Substitutions in an antibody Fv against archaeal ribosomal protein L23

A phenylalanine on a helix is the lone aromatic residue at this site on the archaeal 50S ribosomal protein L23, among aliphatic and charged neighbours. Every structure and binding change here is computed, and none is measured.

Target: MVSNKKYKGSKHVLSMKSLIPSHREKRRYLLLKGKDLKKNFTNAIKEFVGILGLSEASPMWVKENIVSVNRKSLDKVKASLAIYSEKIELIKVSGTLKSLN

Starting Fv: VH: EVQLQESGPSLVKPSQTLSLTCSVTGDSDTPDWWSWIRKFPGNKLEYMGYIVNIAGKLYHPSLKSRISITRDTSKNQYYLQLNSVTTEDTATYYCARGGLEYWGQGTSVTVSS VL: DIVLTQSPATLSVTPGDSVSLSCRASQSIGDGLHWYQQKSHESPRLLIKYRGARLSGIPSRFSGSGSGTDFTLSINSVETEDFGMYFCQQNAVEPRTFGGGTKLEIK

Binder residues are marked VH or VL and numbered sequentially along each chain, not by an antibody scheme. At the start, VH W33, Y50 and V52 surround that phenylalanine, target F48, and VH P31 rests on target I83. VL K49 forms a salt bridge with target E47, while VL D31, Y50, N91 and R96 hydrogen-bond to the target's backbone.

The first trial is VL R96I, and predicted binding goes down sharply. The arginine, in CDR-L3, hydrogen-bonds to the backbone of target F48, which an isoleucine side chain cannot do. The variant has no reliable pose, so blaming that lost bond is an inference. The starting design remains the running best.

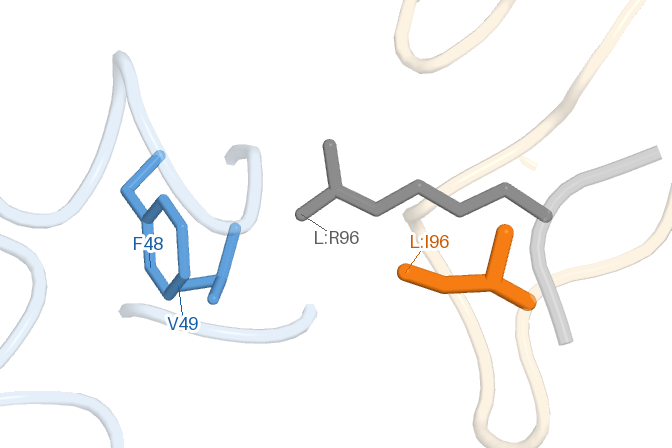
VL R96I beside target F48 and V49, with the old side chain gray, the new one orange and the target's residues blue. Here and below, any dashes link polar atoms that lie close in one sampled model; some don't hold up in repeat predictions, and the text doesn't count them.

The VL Y50F variant's predicted grip is about as tight as before. This CDR-L2 tyrosine hydrogen-bonds to the backbone of target K46, E47 and G50, whereas phenylalanine keeps only a contact with E47. The hydroxyl seems dispensable, but with no gain the tyrosine stays.

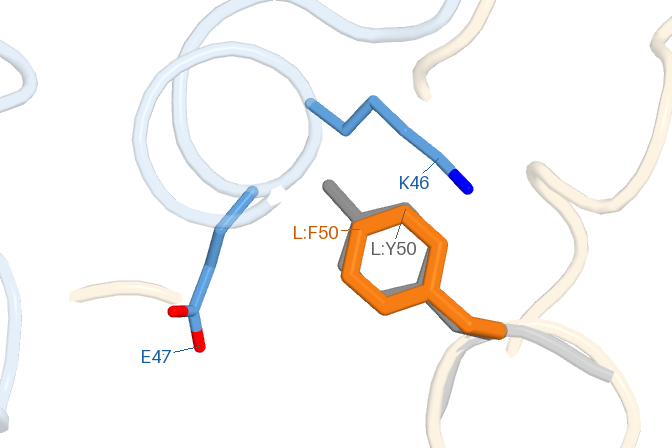
VL Y50F with target K46 and E47, the old binder overlaid on the new pose.

For VL D31F, modelled binding deteriorates greatly. The CDR-L1 aspartate lies against target I51 and hydrogen-bonds to its backbone. Phenylalanine cannot make that bond and may be too bulky here, but no dependable pose emerges to settle the cause. It is discarded.

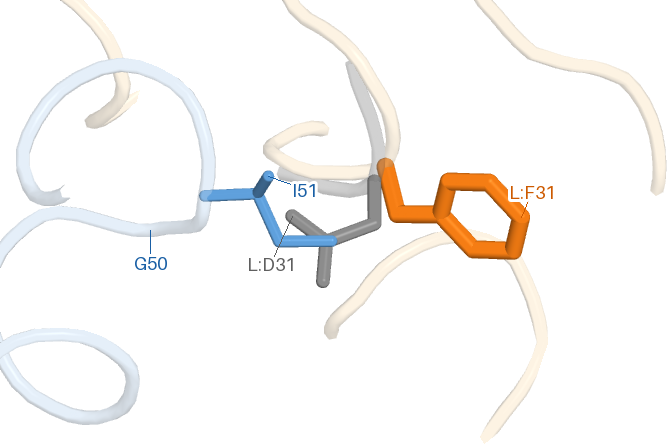
VL D31F near target G50 and I51.

VL R96H on the target: a large predicted impairment, so arginine stays. Histidine can donate a hydrogen bond, but it is shorter and mostly uncharged, and the complex cannot be placed with confidence. Together with the isoleucine result, this suggests that reaching the backbone of target F48 takes a long donor.

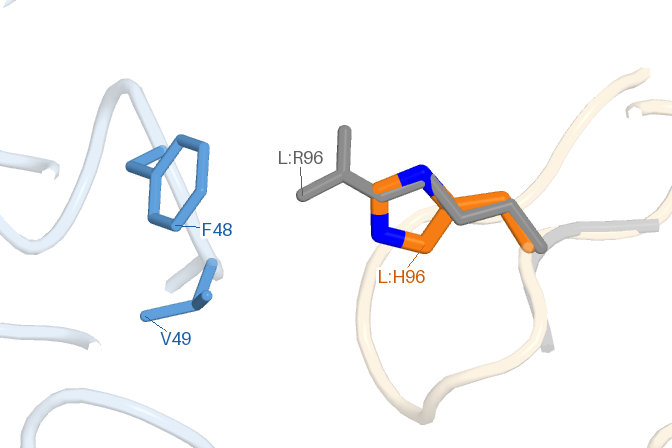
VL R96H with target F48 and V49, overlaid on the earlier pose.

Here's the deal with VH W33L + VH N53I + VL D31Q: it is predicted to bind far worse. VH W33 covers target F48 and I83, VH N53 grazes target A82, and VL D31 holds the backbone of target I51. Shrinking the tryptophan plausibly costs nonpolar contact, but the pose is uncertain and no substitution can be singled out. None is kept.

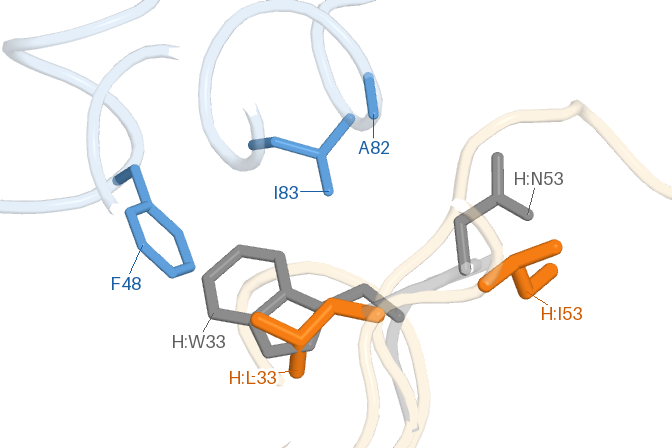
VH W33L and N53I with target F48, A82 and I83, overlaid on the earlier pose.

With VL G30D + VL A92L, predicted binding goes down steeply. VL G30 skims target I51 and L52, and VL A92 sits against L52. A new charge beside these greasy side chains could be costly, or the leucine could fit poorly. Without a trustworthy pose the question stays open, and both are dropped.

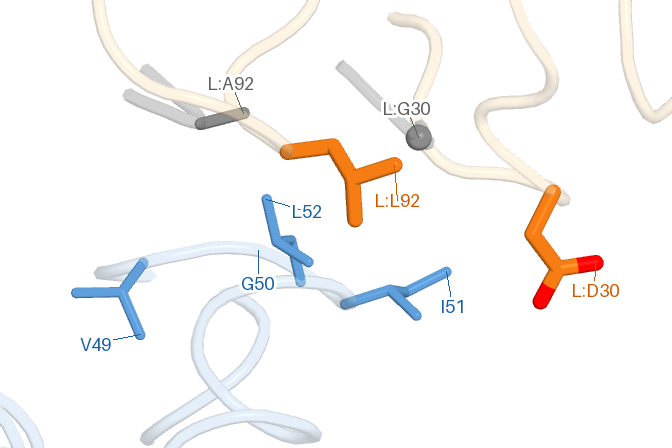
VL G30D and A92L near target V49, G50, I51 and L52.

The VL A92Y variant's predicted grip is tighter than before. Where alanine meets only target L52, tyrosine lies against both I51 and L52, and its backbone hydrogen-bonds to theirs. A broad ring probably suits this nonpolar pair.

The pose also shifts. VL D31 leaves target I51 for a salt bridge with target K46, VL N91 bonds to the K46 backbone, and VH W33 gains target E47, while VH V52 loses target A79. This variant becomes the running best.

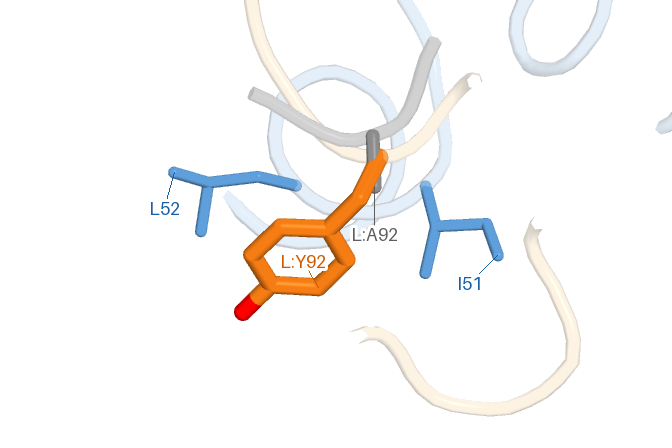
VL A92Y with target I51 and L52, the old binder overlaid on the new pose.

For VH D32E + VL I29T + VL D31R, modelled binding deteriorates badly. VH D32 and VL I29 only brush target I83 and I51, respectively, while VL D31 pairs with target K46. Arginine would turn that attraction into repulsion, a plausible but unisolated cause. No convincing pose results, and the set is rejected.

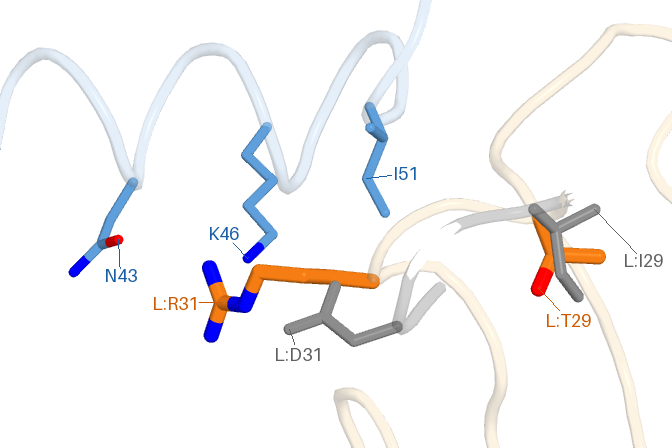
VL I29T and D31R with target N43, K46 and I51, overlaid on the earlier pose.

VL R51A on the target: a predicted wash. Neither arginine nor alanine makes a lasting contact from this CDR-L2 position, which likely explains the indifference. The running best is unchanged.

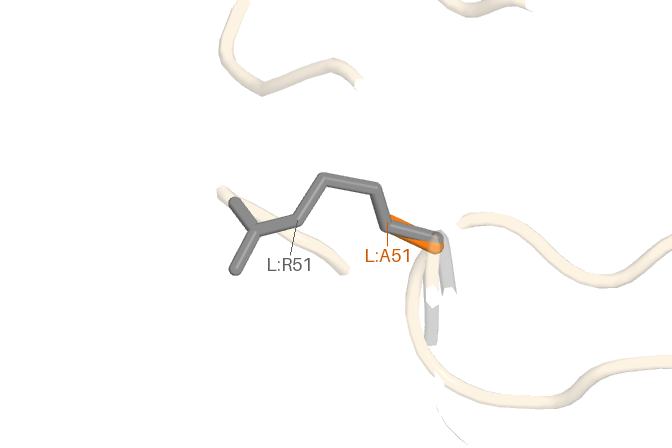
VL R51A, with no target residue close enough to draw.

Next comes VH V52L + VH G56M + VH L100M, which is predicted to bind better. In CDR-H2, VH L52 keeps the valine's contacts with target F48 and I83. VH M56 reaches target F48, D75, K76 and A79, where glycine has no stable contact. VH position 100 stays out of the interface, and VL E94 gains a salt bridge with target K76.

The flexible methionine at VH 56 may fill empty space beside the phenylalanine, though it is not tested alone. All three substitutions join the running best.

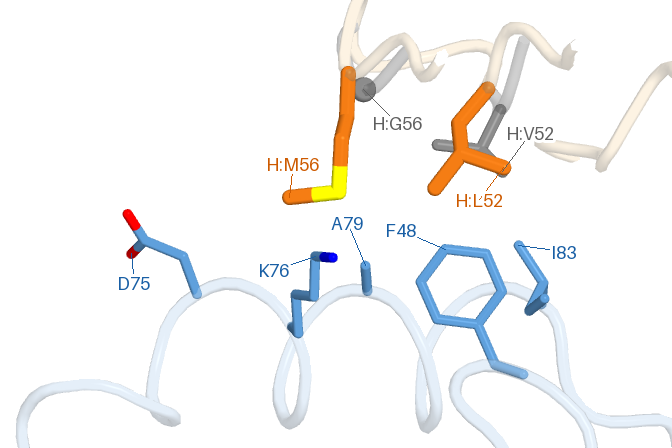
VH V52L and G56M with target F48, D75, K76, A79 and I83.

With VH W33Y + VL V93Y, predicted binding falls a long way. The tryptophan spans target E47, F48 and I83, and the valine touches target L52. One substitution shrinks a ring and the other adds one, so lost coverage and crowding are both possible. The pose is unresolved, and neither is kept.

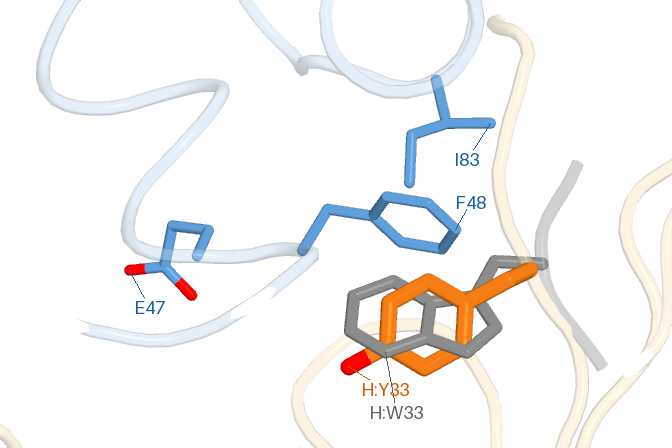
VH W33Y with target E47, F48 and I83, overlaid on the earlier pose.

The VH W33H variant's predicted grip is much looser than before, and it is set aside. Here the loss traces to this CDR-H1 position alone. Although no firm pose shows it, the small, polar ring probably cannot cover target F48 and I83 as tryptophan does.

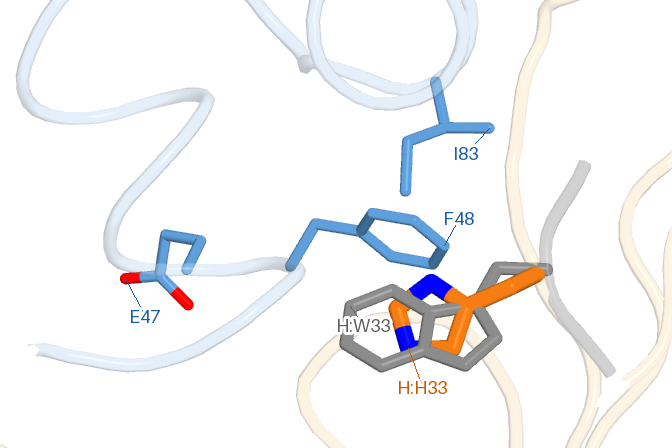
VH W33H with target E47, F48 and I83, overlaid on the earlier pose.

For VH W33D + VH I54T + VL Y50E, modelled binding deteriorates severely. The original side chains contact target E47, F48 and I83 (VH W33), A79 (VH I54) and K46 (VL Y50). The replacements strip away nonpolar surface and put acids near target E47. Either effect could matter, but no credible pose separates them, and the set is dropped.

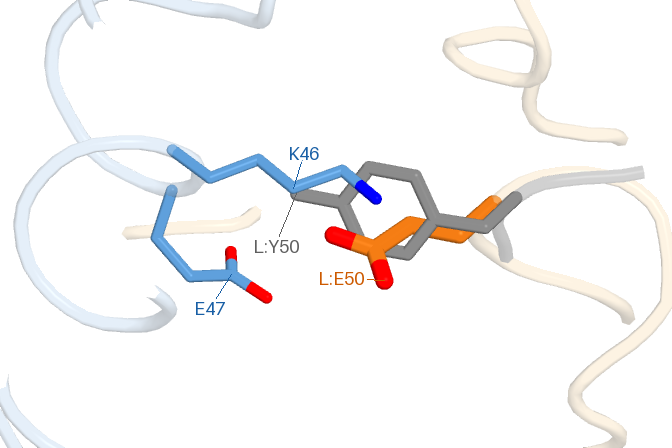
VL Y50E with target K46 and E47, overlaid on the earlier pose.

VL Y50F + VL N91Y + VL V93L on the target: a major predicted impairment. VL Y50 leans on target K46, VL N91 hydrogen-bonds to the backbone of target K46 and I51, and VL V93 meets target L52. Since VL Y50F alone is neutral in the earlier pose, suspicion falls on the CDR-L3 pair, perhaps a ring crowding the asparagine's place. The variant cannot be positioned reliably and is not adopted.

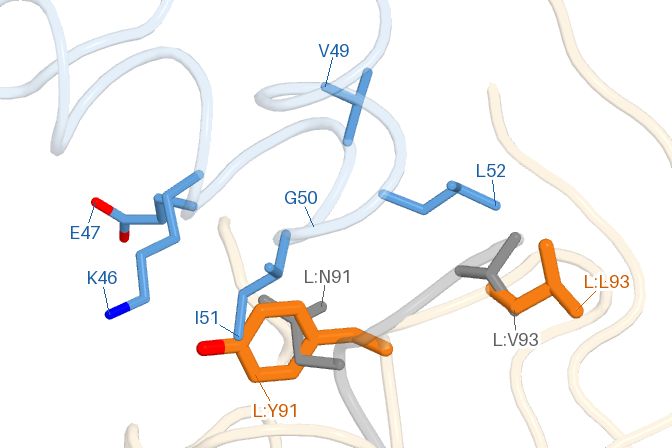
VL N91Y and V93L near target K46, E47, V49, G50, I51 and L52.

The deal with VL A53N + VL P95L is that it is predicted to bind better. Neither position has a persistent target contact before or after, so direct contacts do not explain the gain. However, VL E94 now lies against target V49 and forms a backbone-to-backbone hydrogen bond with it. Removing the adjacent proline may let CDR-L3 settle, although that substitution is not isolated. Both enter the running best.

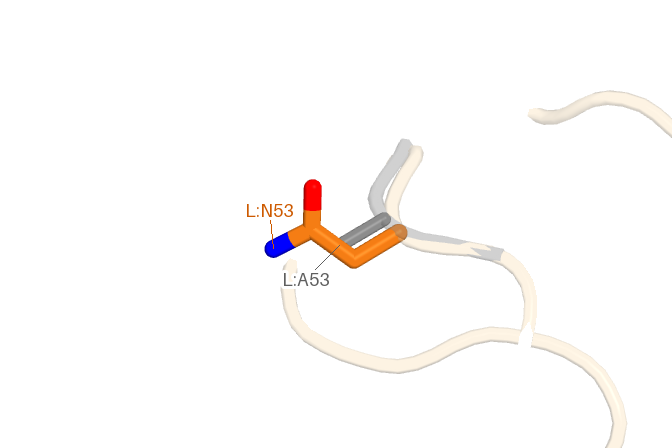
VL A53N, with no target residue close enough to draw.

With VL D31L, predicted binding stays about where it is. The salt bridge with target K46 gives way to a faint touch on target I51. That bridge therefore seems optional in this pose, and the earlier losses involving this position need not reflect the missing charge. The aspartate stays.

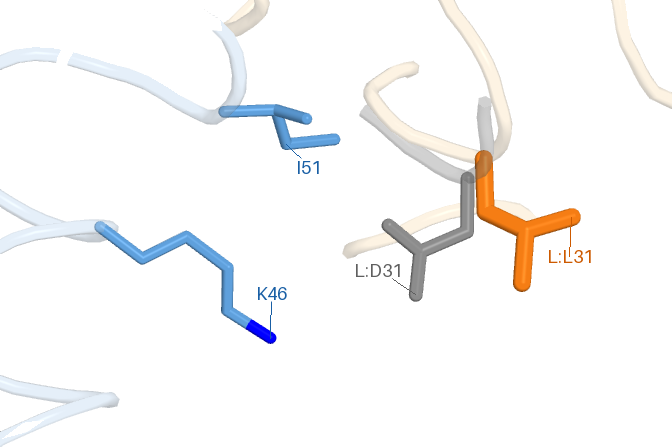
VL D31L with target K46 and I51.

The overall best design carries VH V52L + G56M + L100M and VL A53N + A92Y + P95L. It is predicted to bind far better than the start, with a confidently modelled interface.

Final Fv: VH: EVQLQESGPSLVKPSQTLSLTCSVTGDSDTPDWWSWIRKFPGNKLEYMGYILNIAMKLYHPSLKSRISITRDTSKNQYYLQLNSVTTEDTATYYCARGGMEYWGQGTSVTVSS VL: DIVLTQSPATLSVTPGDSVSLSCRASQSIGDGLHWYQQKSHESPRLLIKYRGNRLSGIPSRFSGSGSGTDFTLSINSVETEDFGMYFCQQNYVELRTFGGGTKLEIK

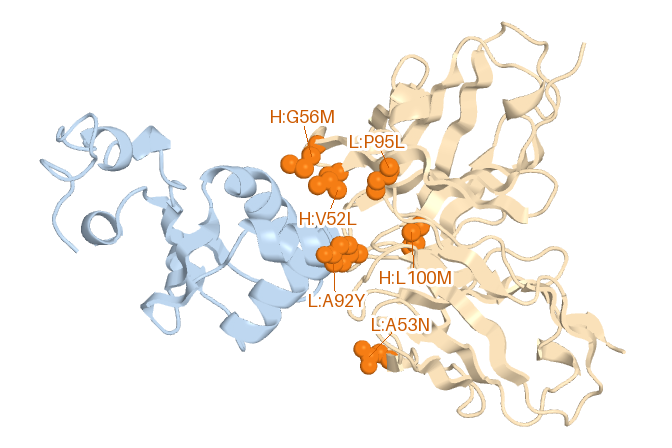
The final complex, with the target pale blue, the binder pale orange and side chains that differ from the start as orange spheres.

The predictions favor generous nonpolar cover for target F48, A79 and I83: tryptophan at VH 33, supported by VH Y50, L52, I54 and M56. For target I51 and L52, they favor tyrosine at VL 92, with valine beside it at VL 93. They also favor CDR-L3 hydrogen bonds to the target's backbone from K46 to L52, made by the long donor VL R96, by VL N91 and by the loop's own backbone.

Salt bridges from VL K49, D31 and E94 to target E47, K46 and K76 complete the interface, though the one from VL D31 appears expendable, as do the VL Y50 hydroxyl and the VL R51 side chain. The predictions argue most clearly against a smaller residue at VH 33, a shorter one at VL 96 and, at least in the starting pose, phenylalanine at VL 31. Extra bulk at VL 91 or 93 and new charges beside nonpolar or like-charged target residues also look risky, but that evidence comes only from combined substitutions.